# Mutating a minibinder against PTS fructose transporter subunit IIB

The binder covers a mostly helical surface of its target, PTS fructose transporter subunit IIB, where nonpolar side chains lie beside several acidic ones.

Target sequence: MKKIVAICACPMGIAHTYMAADAIEEAANELGYQVKVETQGASGIEDKLSPKDIKEADLIMIASAVKISQSNRLEGYEDKIVKVELKQAINNSLNIIKEHI

Starting binder, 92 residues: GPSHESYKKDPALALKLAEEIAKAYENGVKDLKKFKNLFVRFFRAVGMYRIARFFKNLPLENVVAAAEEVFELKPDLSPKEVLRLIVEIRIQ

Here is the predicted structure of the unmutated complex.
Amino acid sequence: MKKIVAICACPMGIAHTYMAADAIEEAANELGYQVKVETQGASGIEDKLSPKDIKEADLIMIASAVKISQSNRLEGYEDKIVKVELKQAINNSLNIIKEHI
Amino acid sequence: GPSHESYKKDPALALKLAEEIAKAYENGVKDLKKFKNLFVRFFRAVGMYRIARFFKNLPLENVVAAAEEVFELKPDLSPKEVLRLIVEIRIQ
């Protein structure tokens, strides 16, 4: 089974962060993939990706308006990273995932 | 998975709530607590549980700003049209 992980971030606690996380999770579930989505919002980091989560991922989606916290966790995995805008994740996650996995 | 809710979506309720939200917003949002709860119920009805929880925990003074951010998903559409778009994206 393929695995998707994602980080959605906006430090201003903006609704788009959570909408993007919900959209990515739904799209991955529709495709029958494992999924874990970390959010970095006003309440801090939630559902934080572990080193194991990142290592096992077939796709790493970064949906952020800003530089994400603790980005050094992703060093060595650049070939798996797809960066998208938050609004694109909200509107089009299914197609984005299909194009890259 | 453990962090994901798989409740059955309710498109008819979602569309009704979208209409109520749009009307409340266009009328100047007279009851912030009621307005917040409409968003919580709307997002639950389309299966978006992280944003629903965000609205549920949101202080009342921030509710209108959060709603306006939701509407900015497509700035050229009316609030009603944006909420209907969300239903369309989430309901297949």

All structures and outcomes here are computed predictions, untested by experiment. Each variant is compared with the parent sequence, meaning the best design so far. Mutations are always in the binder.

## Glu72→His and Gln92→Tyr

Glu72 in helix 4 hydrogen-bonds through its backbone to target Lys87, and the terminal Gln92 bonds to target Glu30. What happens to predicted affinity when both are replaced?

Result: It falls, and the parent sequence stays. His72 keeps the backbone bond, while Tyr92 finds no lasting partner. The lost Glu30 bond may matter, but either mutation could be responsible.

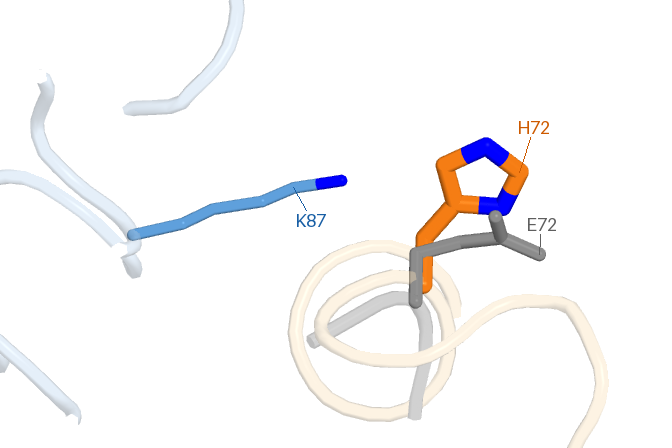
Glu72→His beside target Lys87, with the old side chain gray, the new one orange and target residues blue. Here and below, any dashes link polar atoms that lie close in one sampled model; the text goes by what most predictions agree on, which may be fewer bonds.

## His4→Tyr and Phe43→Leu

His4, in a loop, grazes target Asn29, and Phe43 in helix 2 rests against target Met19. Are these mutations likely to make the binder stickier?

Result: No, it is predicted to be less sticky. Neither new residue holds a steady target contact. Leucine may be too short to cover Met19, though its effect is not isolated.

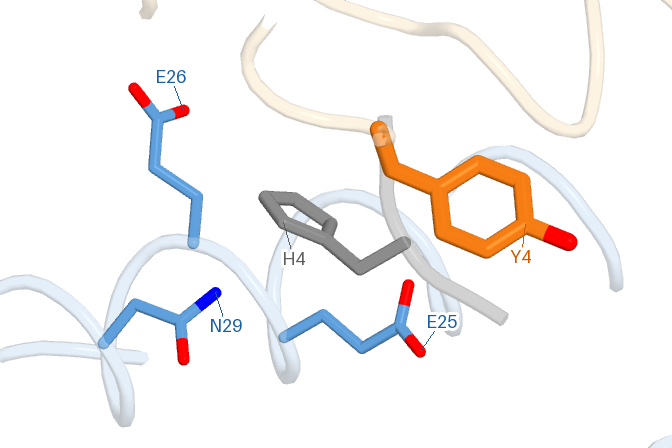
His4→Tyr near target Glu25, Glu26 and Asn29.

## Glu69→Arg and Arg90→Lys

Glu69 in helix 4 lies against target Ile14, Ala15 and His16, hydrogen-bonding to the backbone of the last two. Arg90 in helix 5 bonds to the backbone of target Asp22 and forms a salt bridge with target Glu26. Could you say whether these mutations improve predicted affinity?

Result: No, predicted affinity drops sharply. Arg69 retains only its own backbone bond to His16, and Lys90 only the salt bridge. Glutamate can accept hydrogen bonds from backbone amides at the start of a target helix, which arginine's side chain cannot, so that loss plausibly contributes.

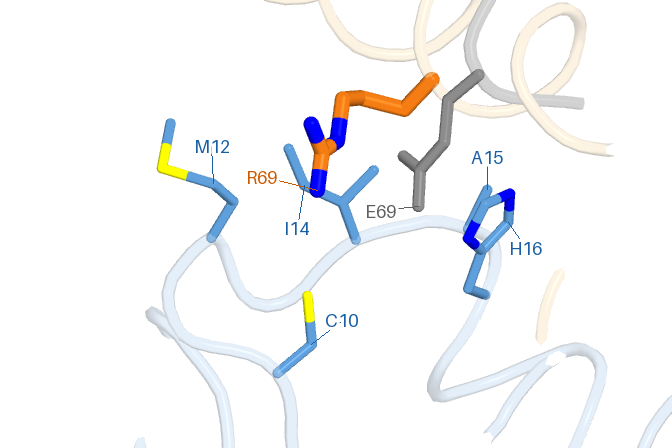
Glu69→Arg near target Ile14, Ala15 and His16.

## Ile51→Lys

Ile51 in helix 3 nestles among target Ala15, Tyr18 and Met19, with a backbone bond to target Asp22. Does lysine improve modelled binding, or is it a liability?

Result: It is a severe predicted liability. No reliable bound arrangement emerges, so contacts cannot be compared. A long, charged side chain probably fits poorly in this close, largely nonpolar site.

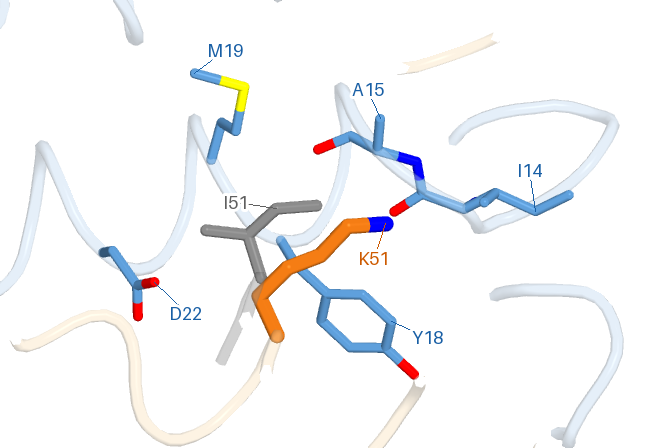
Ile51→Lys near target Ala15, Tyr18, Met19 and Asp22.

## Met48→Arg

Met48, in a loop, touches target Met19 and Asp22. True or false: relative to the parent sequence, arginine here is predicted to favor binding?

Result: False; predicted binding is about the same, and methionine stays. Arg48 leaves Met19 but touches target Asp22 and Ala23 and pairs with target Glu26. The new salt bridge may offset the lost nonpolar contact.

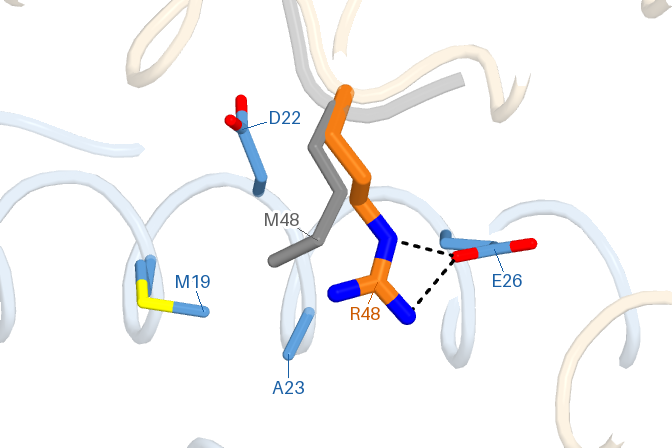
Met48→Arg near target Met19, Asp22, Ala23 and Glu26.

## Val70→Met

Val70 in helix 4 sits against target Met19. How does methionine here affect the computed favorability of binding?

Result: It goes down steeply. Met70 still touches Met19, while binder Leu73 loses target Lys87 and binder Arg50 gains a salt bridge to target Asp22. These shifts hardly explain so large a drop, though the longer side chain may crowd the interface.

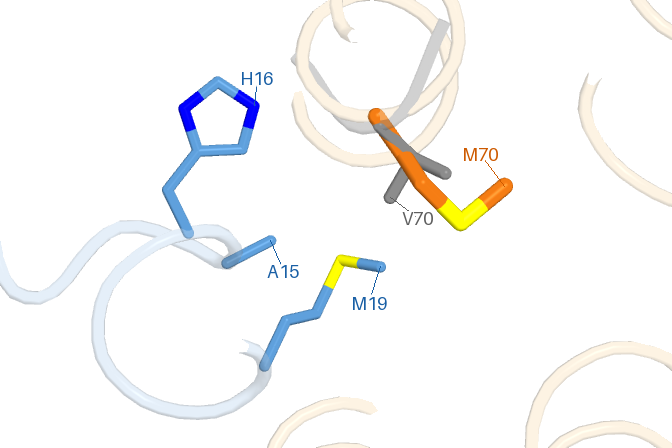
Val70→Met near target Ala15, His16 and Met19.

## Phe54→Lys and Glu72→Asp

Phe54 in helix 3 leans on target Ala15 and Tyr18, and Glu72 has only its backbone bond to target Lys87. What happens to predicted affinity with these mutations?

Result: It rises, and this variant becomes the parent sequence. Lys54 keeps Tyr18, hydrogen-bonds to target Ser43 and pairs with target Glu46. Asp72 adds a salt bridge to Lys87. Either new charge pair could account for the gain.

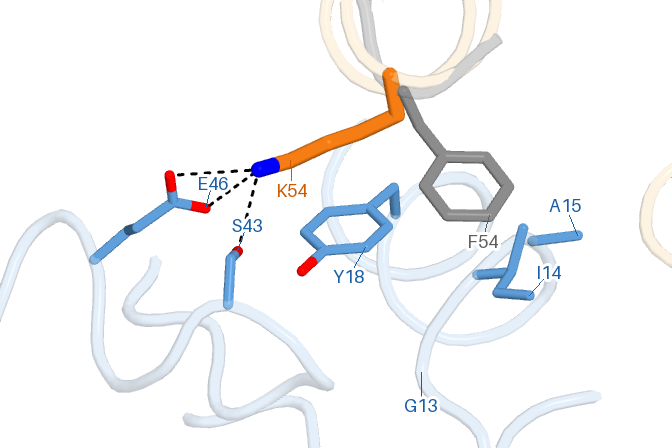
Phe54→Lys near target Ala15, Tyr18, Ser43 and Glu46.

## Lys54→Tyr and Ile89→His

Lys54 reaches target Tyr18, Ser43 and Glu46, while Ile89 in helix 5 contacts target Asn91. Are these mutations likely to make the binder stickier?

Result: No, it is predicted to be far less sticky. Tyr54 trades the polar links for contact with target Ile14, Ala15 and Tyr18, and His89 only brushes Asn91. Burying tyrosine's hydroxyl or loosening helix 5 could be costly, but the two cannot be separated.

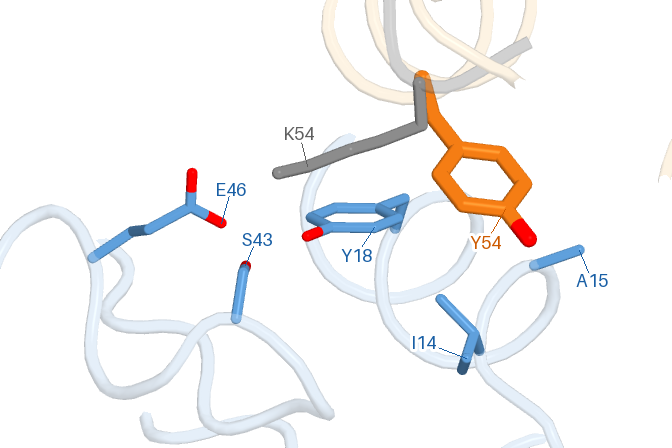
Lys54→Tyr near target Ile14, Ala15, Tyr18 and Glu46.

## Met48→Asn

Met48 spans target Met19 and Asp22. Can you tell whether asparagine improves predicted affinity?

Result: No, predicted affinity drops greatly. Asn48 touches only Asp22, and binder Tyr49 loses its backbone bond to that residue. Like arginine, asparagine gives up Met19, but apparently with no salt bridge to compensate.

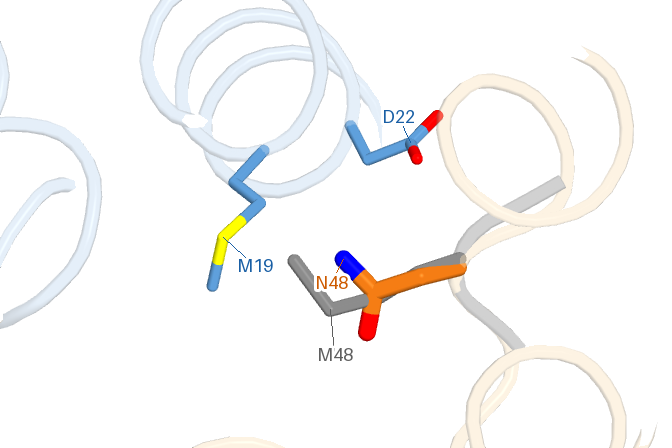
Met48→Asn near target Met19 and Asp22.

## Tyr49→Thr and Leu58→Gly

Tyr49 in helix 3 bonds through its backbone to target Asp22, and Leu58, in a loop, touches target Ile14. Does this pair of mutations improve modelled binding, or is it a liability?

Result: Neither; it is roughly neutral in the prediction and is not carried forward. Thr49 keeps the backbone bond, which needs no particular side chain. Gly58 loses Ile14, suggesting that this contact contributes little.

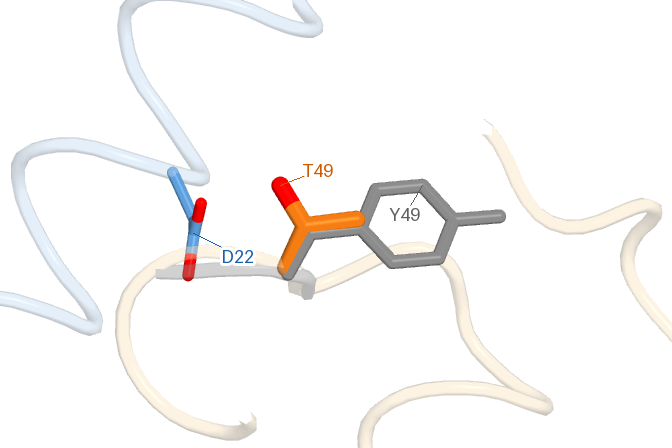
Tyr49→Thr beside target Asp22.

## Leu73→Glu

Leu73 in helix 4 lies against target Lys87 and Ile90. True or false: glutamate here is expected to favor binding?

Result: False; it is predicted to disfavor binding. Glu73 keeps Ile90 and hydrogen-bonds to target Asn91, but leaves Lys87, which also loses its salt bridge with binder Asp72. A second acid beside Asp72 may disturb that pairing while offering a poorer nonpolar surface.

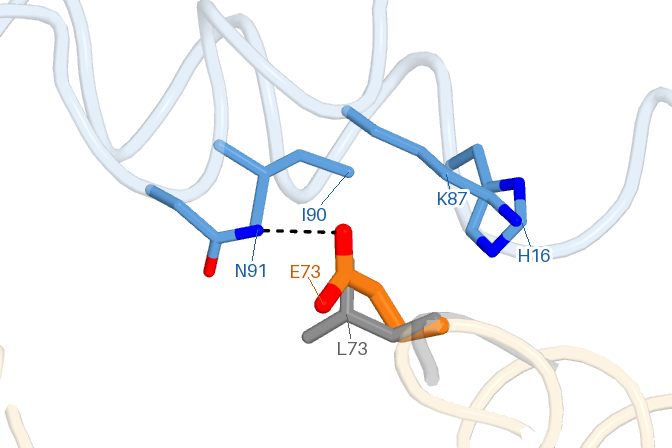
Leu73→Glu near target Lys87, Ile90 and Asn91.

## Ile51→Thr

Ile51 contacts target Ala15, Tyr18 and Met19, and only its backbone bonds to target Asp22. How does threonine affect the computed favorability of binding?

Result: It goes up, giving a new parent sequence. Thr51 still touches Tyr18 and Met19, and adds hydrogen bonds to their backbone and to Asp22. Branched like isoleucine but carrying a hydroxyl, threonine seems to satisfy polar groups in a space that lysine cannot use.

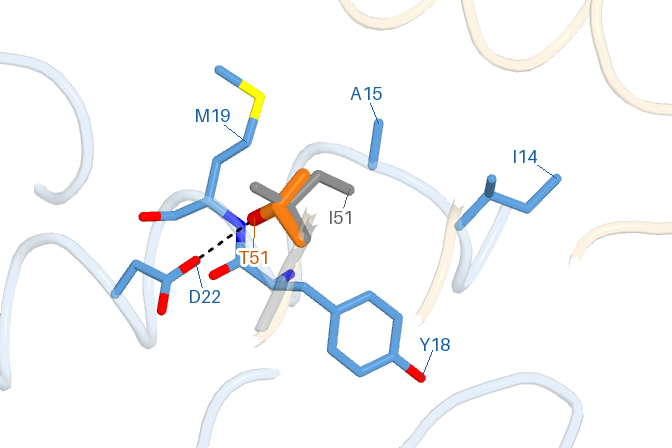
Ile51→Thr near target Tyr18, Met19 and Asp22.

## Val70→Tyr

Val70 now only skims target Ala15 and Met19. What happens to predicted affinity when tyrosine replaces it?

Result: It falls a long way. Tyr70 contacts both more fully, but binder Thr51, Phe55 and Leu73 lose their packing against target Met19, Ala15 and Lys87, respectively. As with methionine, extra bulk probably pushes neighboring contacts apart.

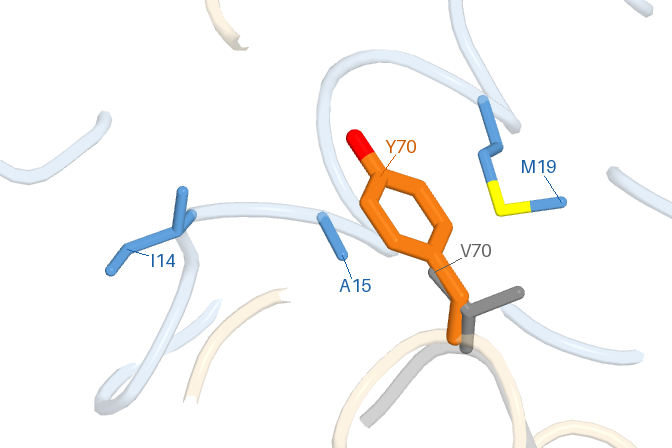
Val70→Tyr near target Ile14, Ala15 and Met19.

## Lys54→Gln and Leu73→Phe

Lys54 engages target Tyr18, Ser43 and Glu46, and Leu73 meets target Lys87 and Ile90. Are these mutations likely to make the binder stickier?

Result: No, predicted binding is about unchanged, and the parent sequence stays. Gln54 keeps only Tyr18, while Phe73 adds target Asn91 to leucine's contacts. Either lysine's polar links are worth little or the larger ring makes up for them.

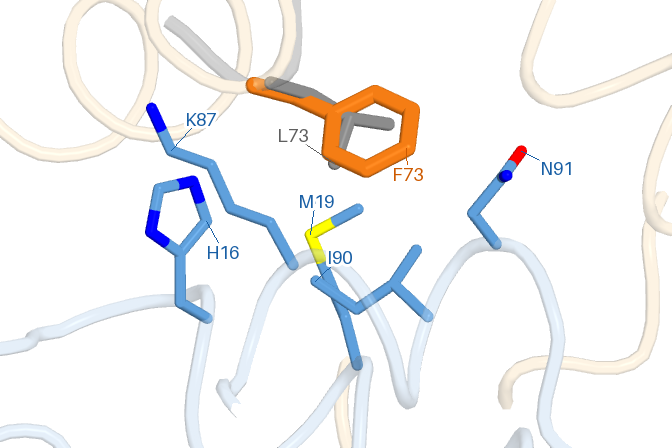
Leu73→Phe near target Lys87, Ile90 and Asn91.

## Thr51→Ile and Asp72→Glu

Thr51 hydrogen-bonds to target Tyr18, Met19 and Asp22, and Asp72 pairs with target Lys87. Could you say whether restoring both starting residues improves predicted affinity?

Result: No, predicted affinity drops. Ile51 regains target Ala15 but lacks the hydroxyl's bonds, and Glu72 loses the salt bridge. This agrees with threonine's earlier gain, while leaving aspartate's share uncertain.

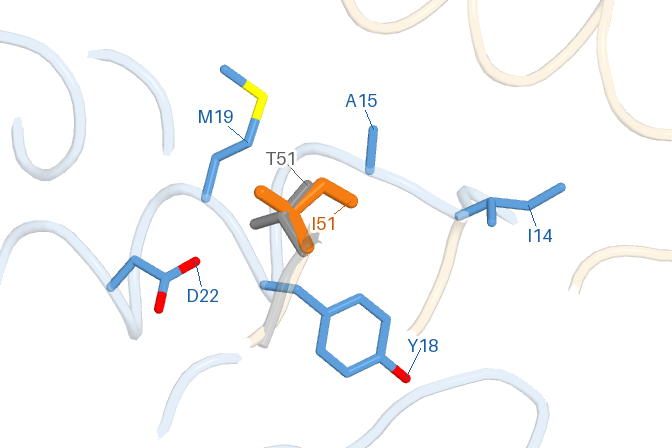
Thr51→Ile near target Ala15, Tyr18, Met19 and Asp22.

## Met48→Leu and Ile89→Met

Met48 touches target Met19 and Asp22, and Ile89 touches target Asn91. Do these nonpolar swaps improve modelled binding, or are they a liability?

Result: They are a predicted liability. Both new residues keep the same partners, so the contacts do not explain the decline.

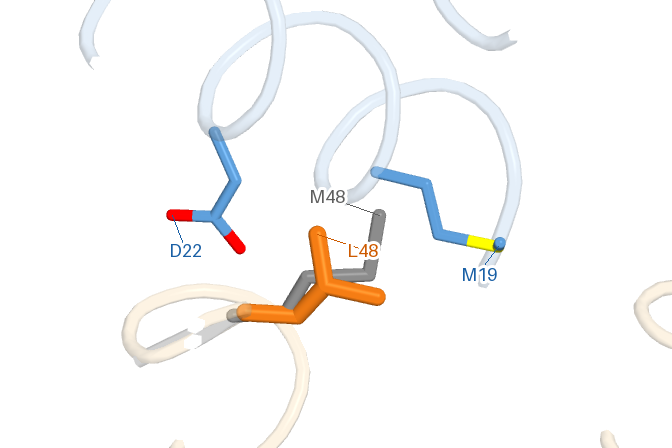
Met48→Leu near target Met19 and Asp22.

## Lys54→Phe and Arg90→Met

Lys54 contacts target Tyr18, Ser43 and Glu46, while Arg90 bonds to the backbone of target Asp22 and pairs with target Glu26. True or false: replacing both charged residues is predicted to favor binding?

Result: True, and both mutations are kept. Phe54 covers target Ile14, Ala15 and Tyr18, and Met90 lies along Asp22 and Glu26. Binder Arg50 gains contact with Tyr18 and a salt bridge to Asp22. Broader packing and this new pairing may outweigh the lost salt bridges, though neither mutation can be credited alone.

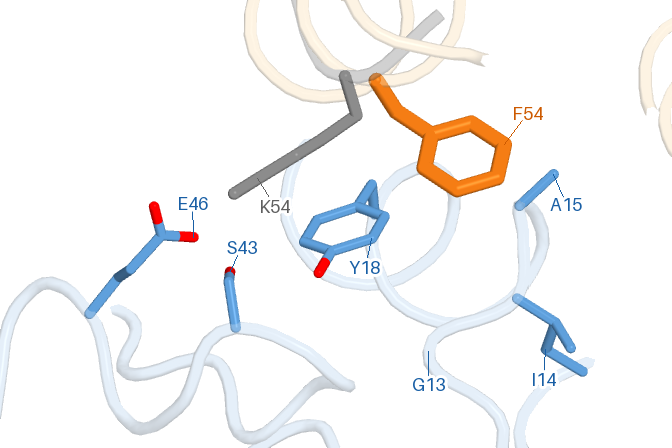
Lys54→Phe near target Ile14, Ala15, Tyr18 and Glu46.

## Ile51→Thr, Glu72→Asp and Arg90→Met together

This last variant is the best overall, with a confidently modelled interface and far better predicted binding than the start. It carries these three mutations, position 54 having returned to phenylalanine.

Final sequence: GPSHESYKKDPALALKLAEEIAKAYENGVKDLKKFKNLFVRFFRAVGMYRTARFFKNLPLENVVAAAEEVFDLKPDLSPKEVLRLIVEIMIQ

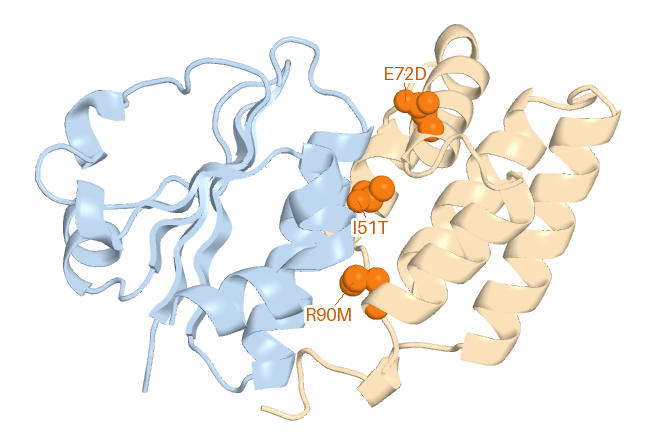
The whole final complex, with the target pale blue, the binder pale orange and side chains that differ from the start as orange spheres.

## What this target wants from a binder

The predictions favor close coverage of the target helix bearing Ala15, Tyr18, Met19 and Asp22. The clearest preferences in the binder are a small hydrogen-bonding threonine at 51, a compact valine at 70 and methionine at 48, where arginine is also tolerated. Position 73 suits a nonpolar side chain against target Lys87 and Ile90.

Paired mutations give weaker support to binder Glu69 at the start of that helix, Asp72 opposite target Lys87, and Phe54 together with Met90. Binder Arg50 pairs with target Asp22 and Glu25, although no variant tests it.

The predictions disfavor lysine at 51, bulk at 70, asparagine at 48 and glutamate at 73. An added contact appears to help only when the surrounding ones largely survive.